# Binder design notes: a minibinder against a putative O-acetyltransferase

The target is a putative O-acetyltransferase from Gammaproteobacteria; the sequence used may be one domain of it. Every structure and every verdict on binding here comes from computational prediction, not from a laboratory measurement.

Target: MRILKIIISVLLFIKKKRKKIPDSAIINLTSHVDKHSVIGKCCYIGKNVYITKSIIGNYTSIANNVSIGQGEHKVDAVSTSSMFYDNEFEDLTQNDCIIGNDVWLGTGVTVLRGVRIGDGAIIGANAVVTKNIPDYCIAVGVPAKVIKRRLPVNVTEKIKETKWWNDEYEVAKDKIICLTNELKL

Starting binder, 65 residues: MDKEEKTLAEIFRSAGYTDEEIDEDLSFGKKNPDVFDDINRDELIELLDELGFTDEEKEKILSLV

Predicted starting complex, target first:
Amino acid sequence: MRILKIIISVLLFIKKKRKKIPDSAIINLTSHVDKHSVIGKCCYIGKNVYITKSIIGNYTSIANNVSIGQGEHKVDAVSTSSMFYDNEFEDLTQNDCIIGNDVWLGTGVTVLRGVRIGDGAIIGANAVVTKNIPDYCIAVGVPAKVIKRRLPVNVTEKIKETKWWNDEYEVAKDKIICLTNELKL
Amino acid sequence: MDKEEKTLAEIFRSAGYTDEEIDEDLSFGKKNPDVFDDINRDELIELLDELGFTDEEKEKILSLV
């Protein structure tokens, strides 16, 4: 009986990963990625993550309890209730929500719709991202504010030129090793 | 890893899963055996078919339960 429950859990986990998500992406089965979302290669998505109609770039790491692109109600209508929307899902998800490549979202982060988080950015735990975050910036707090860059601009420009995150793991790994040596990191 | 878990891992490896996939999937299943609604034997067989397991692999998995 216990082995049967383990087998069922494993098989359902595998099935959920095949919903047009790259084989290289790892998504905890307690997390919900809707059918309108796109998940890039080599992503890690932790436990209890909710992703709605959002684009997630390659090699992005999403920790536990992260909420991305949940529906947003109209704030300037007579009522806040979506009961009155003609096309409920489309009305709730009008603005884009885009997470770049090589992003790290800390545990408990909330990303609102209308936000673009740039490539290589880091969002500190429990931050609420209400506005765009530039490439290679670290943002923290509620609302999230940029507190520093990860690396100098001239360094990040060289990294971005390689577009290493577009490559499969083995090629990407080689590029990262070469970059590490060239940039003396 | 107990005997049944090792057998399941060997079945998955023969079906083409990588060691990393097997470690993650089994670890998830061990830690979260009750996270999903239960399914009956016919549903389990359909799930195995959907996931592309061969008749031999299905028989091996079903023999564990």

## The site and the starting interface

The site is mainly the target's N-terminal helix. Greasy residues (I3, L4, I6, I7, V10, L11, F13, I14) share it with basic ones (R2, K5, K15, K17, R18). Nearby loops add more surface, including I26, L29 and T30.

The starting binder meets the nonpolar residues with its own: L8 and I61 on I7, F12 on V10, L11 and I14, F28 on F13, and L47 on L11 and L12. Acids answer the basic residues: D25 pairs with K17, D34 with K5 and E50 with K15. Each mutant below is compared with the best design so far, which at first is this one.

## K to E at position 30, P to D at position 33

This mutant is predicted to be deleterious, so the starting design stays. In it, K30 at the end of helix 2 rests on target I6 and its backbone hydrogen-bonds to R2, while P33 in the following loop lies against K5. The mutant's modelled complex is too uncertain to read contacts from. New acids might seem to suit R2 and K5, so charge alone does not explain the result.

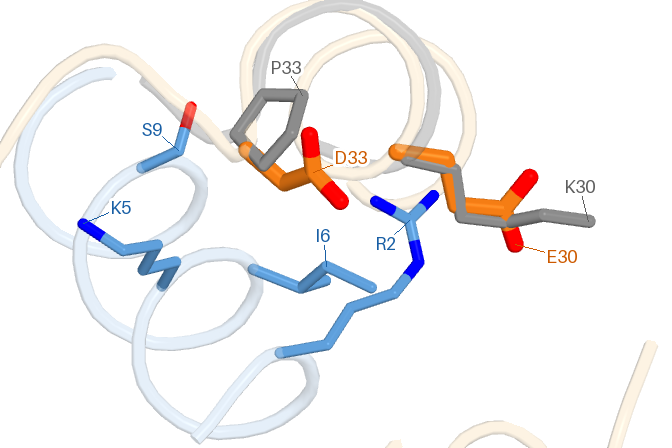
K30E and P33D beside target residues R2, K5, I6 and S9, with the old side chains in gray, the new ones in orange and the target's residues in blue. In every panel, a dashed line is a polar contact in that particular model; the text goes by what most predictions agree on, which may be fewer bonds.

## F to M at position 28, L to V at position 47

The pair scores below the starting design and is dropped. F28, in helix 2, sits on target F13; L47, in helix 3, covers L11, L12 and the K15 side chain. No reliable placement emerges for the replacements. Methionine lacks the aromatic ring and valine is smaller than leucine, so a likely reason is weaker nonpolar contact, though the two swaps cannot be separated.

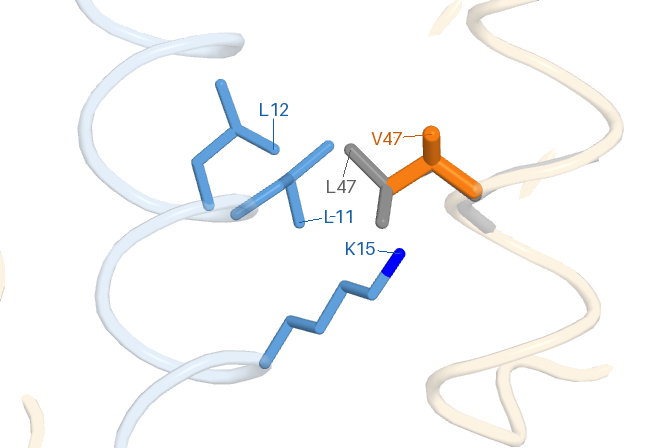
L47V beside target residues L11, L12 and K15.

## E to D at position 4, E to L at position 24

Predicted to be deleterious, this mutant also leaves the starting design in place. E4, in helix 1, touches target I3, and E24, in helix 2, only grazes F13. The model gives no dependable contacts for D4 or L24. Aspartate is shorter than glutamate and may reach I3 less well, but these modest contacts do not really explain the loss.

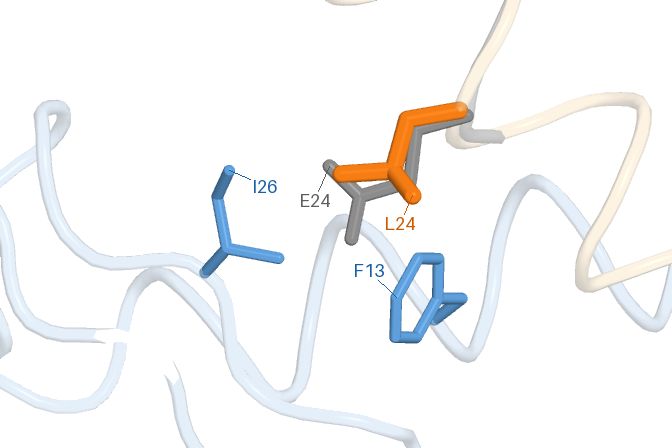
E24L beside target residues F13 and I26.

## L to A at position 26, I to Q at position 61

Together these swaps score below the best design so far, which is still the starting one. L26, in helix 2, makes only slight contact with target V10; I61, in helix 4, rests on I7. Neither new side chain can be placed with confidence. Alanine is smaller and glutamine is polar, so both probably offer less to a nonpolar surface.

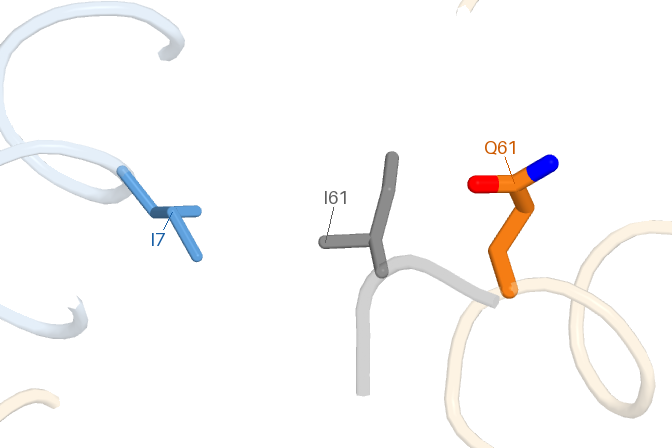
I61Q beside target residue I7.

## L to S at position 26, L to E at position 44

The prediction is again deleterious, and the starting design is kept. L26 lies near target V10, while L44, in helix 3, skims L4 and L11. Contacts in the mutant cannot be read reliably. Both swaps put polar groups where leucine faced nonpolar residues, and the charge on E44 seems especially ill suited to such neighbours.

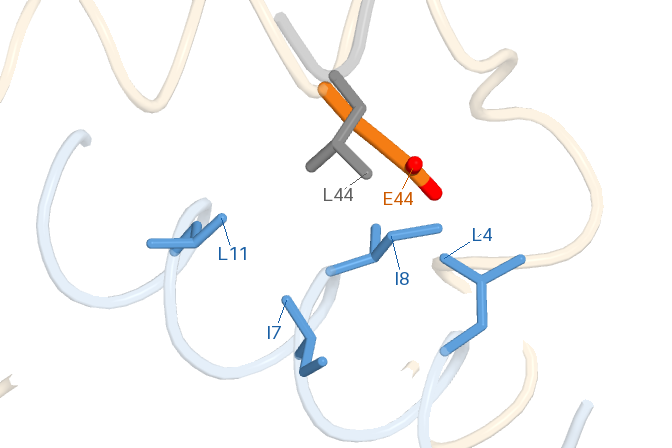
L44E beside target residues L4, I7, I8 and L11.

## L to Q at position 47, E to V at position 50

This mutant scores below the starting design, which carries on unchanged. L47 packs against target L11, L12 and K15. One turn along helix 3, E50 forms a salt bridge with K15. The mutant has no trustworthy pose. The swaps put a polar group on a greasy patch and remove a negative charge from beside a lysine; either could plausibly cost binding, and nothing here tells them apart.

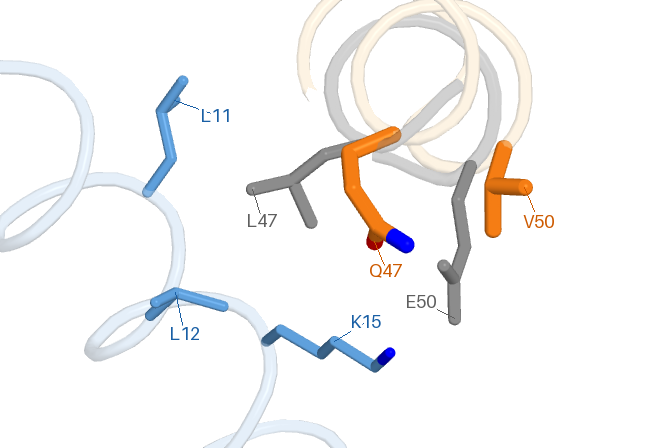
L47Q and E50V beside target residues L11, L12 and K15.

## G to S at position 29, L to K at position 44

Predicted to be deleterious, the pair is set aside. G29, in helix 2, comes close to target I6, S9 and V10 with no side chain of its own, and L44 skims L4 and L11. The prediction does not settle on an interface for the mutant. K44 would bring a positive charge to nonpolar residues on an already basic helix, a probable handicap; the part played by S29 is unclear.

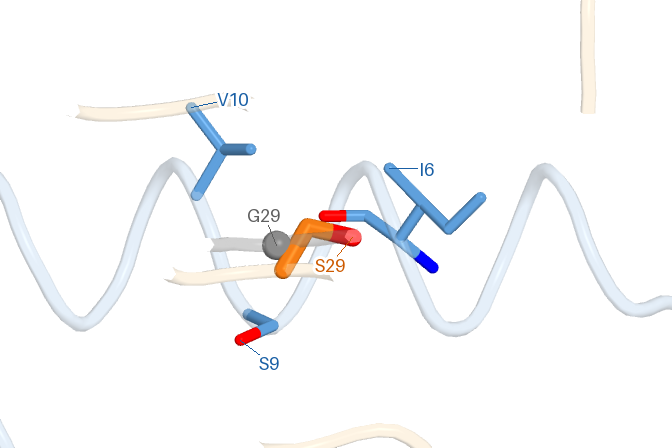
G29S beside target residues I6, S9 and V10.

## D to K at position 37, L to W at position 51

The mutant falls below the starting design in predicted ranking, so nothing changes. D37, in a loop, lies at the edge of target L12. L51, in helix 3, packs on L11, K15 and R18, and its backbone hydrogen-bonds to R18. The new contacts are not resolved. Reversing the charge at position 37 probably suits this lysine-rich target poorly, while tryptophan is much bulkier than the leucine it replaces.

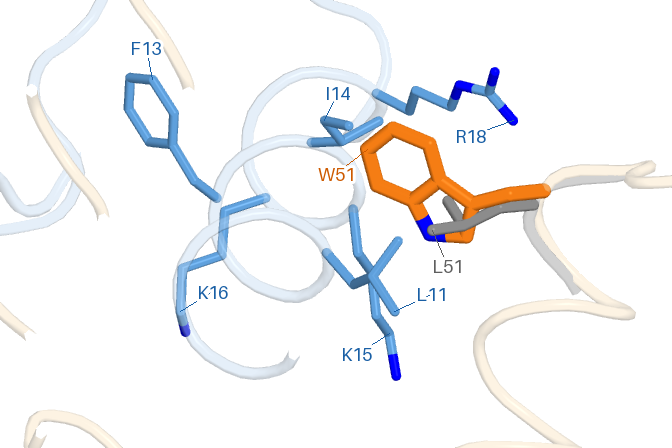
L51W beside target residues L11, F13, I14, K15, K16 and R18.

## F to Y at position 28, F to Y at position 36

This mutant is predicted to be beneficial and becomes the best design so far. F28 had packed on target F13; Y28 keeps that contact and adds S9. In the loop after helix 2, F36 had touched S9, L12 and K16; Y36 keeps the first two and trades K16 for I8. Elsewhere, I39 and E43 gain L29, while K30 loses its backbone bond to R2 and L47 its contact with K15. Tyrosine keeps an aromatic ring and adds a polar hydroxyl, which may suit this mixed surface.

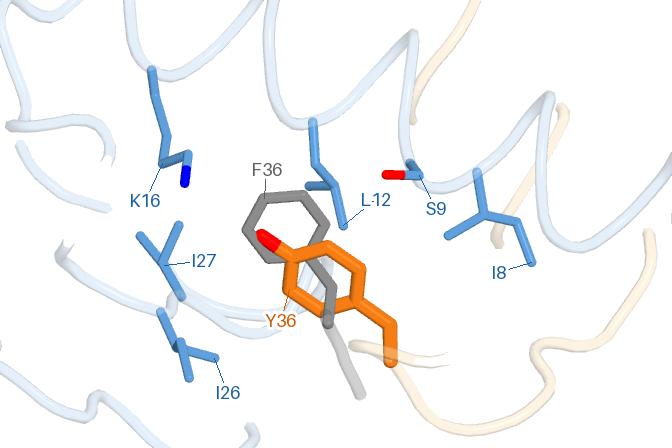
F36Y beside target residues I8, S9, L12, K16, I26 and I27.

## Y to F at position 17, D to Y at position 25

Scoring above the previous best, this pair is carried forward. It does so despite giving up two polar contacts: Y17's hydrogen bond to target R18 and D25's salt bridge with K17. F17 still packs on I14, and Y25 covers V10, F13 and I14. D34 also changes role, swapping its salt bridge with K5 for a backbone-to-backbone hydrogen bond and packing on K5 and I8. The aromatic ring at position 25 probably suits its nonpolar neighbours better than an acid did, but the benefit belongs to the pair.

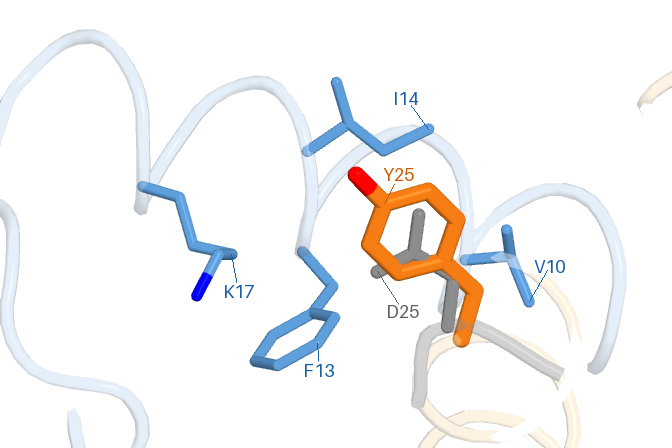
D25Y beside target residues V10, F13, I14 and K17.

## E to F at position 4, L to I at position 44

Predicted to be beneficial, this mutant is the new best design so far. E4 had touched only target I3; F4 packs on both I3 and I6. I44 still makes only light contact, now with L4 and L29. F12 regains I14, but E5 loses a salt bridge with R2, L8 loses I7 and Y25 loses V10. A large nonpolar ring in place of an acid fits the greasy start of the target helix, which makes F4 the likelier contributor, though no mutant tests it alone.

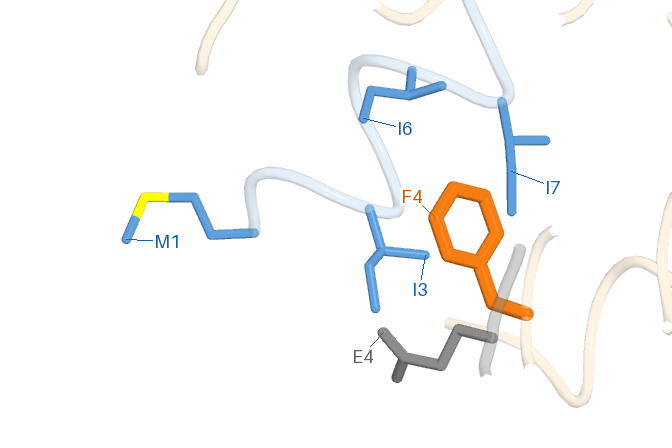
E4F beside target residues M1, I3, I6 and I7.

## G to Y at position 29, K to Q at position 30

The swaps are predicted to be strongly deleterious, and the best design so far stands. Y29 does gain packing on target I6, but Q30 keeps no steady contact, where K30 had touched I6 and hydrogen-bonded to R2 through its backbone. The next loop suffers too: N32 loses its backbone bond to S9, P33 its packing on K5, and D34 its backbone bond to K5. A bulky ring where glycine had no side chain may disturb this stretch.

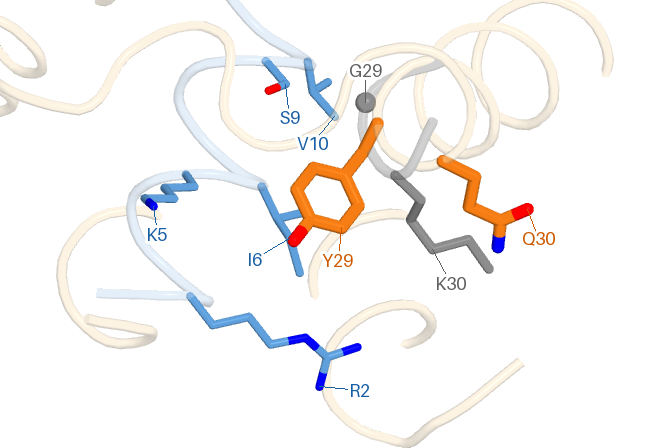
G29Y and K30Q beside target residues R2, K5, I6, S9 and V10.

## Y to H at position 36, L to M at position 51

This mutant scores far below the best design so far and is rejected. In that design, Y36 packs on target N28, Y44 and K47 and hydrogen-bonds to Y44; H36 keeps only a hydrogen bond, to N28. M51 holds L11, I14 and the backbone bond to R18, but loses packing on K15 and R18. Histidine's smaller ring probably covers less surface, and the shared loss cannot be divided between the two positions.

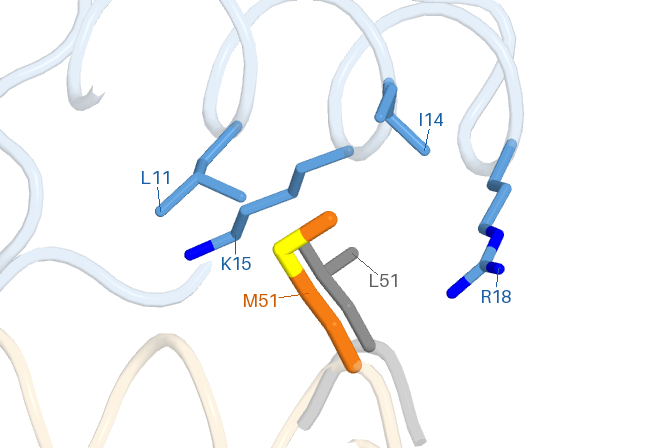
L51M beside target residues L11, I14, K15 and R18.

## D to Q at position 37, E to I at position 43

Strongly deleterious by prediction, this pair is not kept. D37 had come to form a salt bridge with target K5, and Q37 makes no steady contact. I43 packs on I8 and L29, where E43 had packed on L29 and T30. D34 picks up a salt bridge with K5 but loses its backbone bond there. Glutamine carries no charge to offer a lysine, a plausible part of the cost.

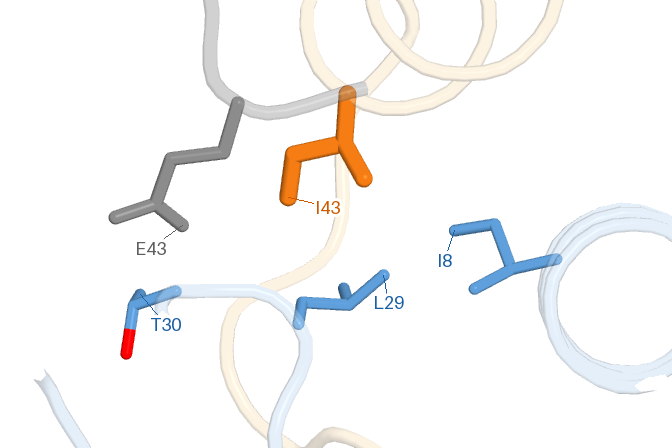
E43I beside target residues I8, L29 and T30.

## I to L at position 44, L to F at position 64

The mutant lands far below the best design so far, which is retained. The first swap restores the original leucine, which lightly touches target L4 and L11. The second, in helix 4, extends packing from I7 to I3 as well. Against that, Y28 loses a hydrogen bond to K16, and D34 loses its backbone bond to K5 and its packing there. The added nonpolar contact does not rescue the prediction, and the contacts do not fully account for so large a drop.

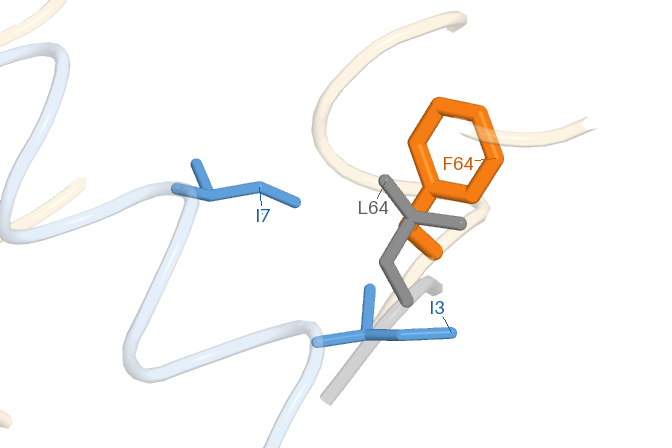
L64F beside target residues I3 and I7.

## I to A at position 39, L to Y at position 47

This mutant is predicted to be beneficial and replaces the best design so far. A39, though smaller, still packs on target I8 and adds L29. Y47 keeps L11 and L29, gives up L12, gains K15 and hydrogen-bonds through its side chain to K15's backbone. F4 and E24 gain I7 and K17, while F17 loses I14, Y28 its bond to K16 and K30 its contact with I6. Tyrosine can pack and hydrogen-bond at once, which probably suits this spot, though A39 may share the credit.

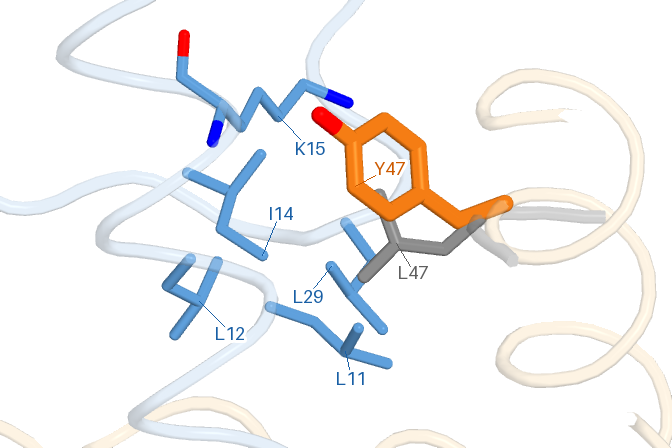
L47Y beside target residues L11, L12, I14, K15 and L29.

## The overall best design

The mutant with A39 and Y47 is the overall best, predicted to rank far above the starting design. It carries eight swaps: E4F, Y17F, D25Y, F28Y, F36Y, I39A, L44I and L47Y.

Final binder: MDKFEKTLAEIFRSAGFTDEEIDEYLSYGKKNPDVYDDANRDEIIEYLDELGFTDEEKEKILSLV

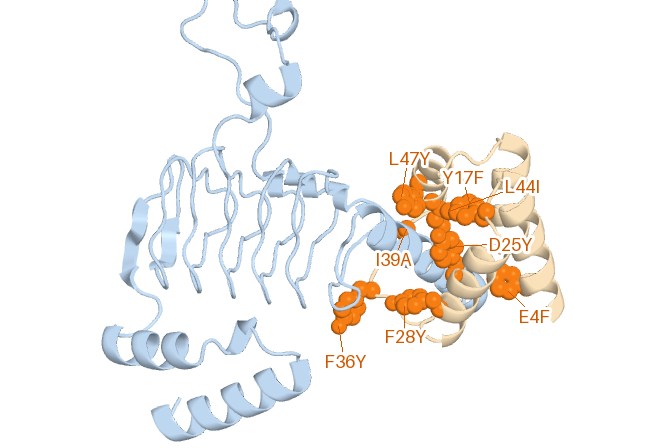
The whole final complex, with the target in pale blue, the binder in pale orange and the side chains that differ from the start as orange spheres.

## What this target wants from a binder

The predictions favor broad nonpolar and aromatic cover along the target's N-terminal helix, with polar contacts at its margins. In the final model, F4 covers I3, I6 and I7; F12 takes V10 and I14; Y25 and Y28 share F13. Nonpolar side chains also serve at 48, 51 and 61, on L11, I14 with R18, and I7.

Position 47 wants a side chain that packs and can also hydrogen-bond: tyrosine appears in a winning pair, valine and glutamine in losing ones. Position 28 likewise favors tyrosine over methionine, and position 36 tyrosine over histidine. Position 44 seems to want a modest nonpolar residue; both charged versions lost, and so did the return to leucine, always alongside another swap.

Acids work best where they meet lysines. E24 pairs with K17, and D37 and D38 pair with K47. Lysine and glutamine at 37 both came in losing pairs, so aspartate looks worth keeping. Yet a salt bridge is not sacred: replacing D25 with tyrosine was part of a gain.

The loop after helix 2 deserves caution. N32 and V35 hold S9 and K5 through their backbones, and every mutant that altered G29, K30 or P33 lost ground. The predictions favor leaving these residues alone, keeping charges off the greasy face, and not trusting one added contact to outweigh a disturbed interface. Because the swaps came in pairs, these remain leads, not isolated effects.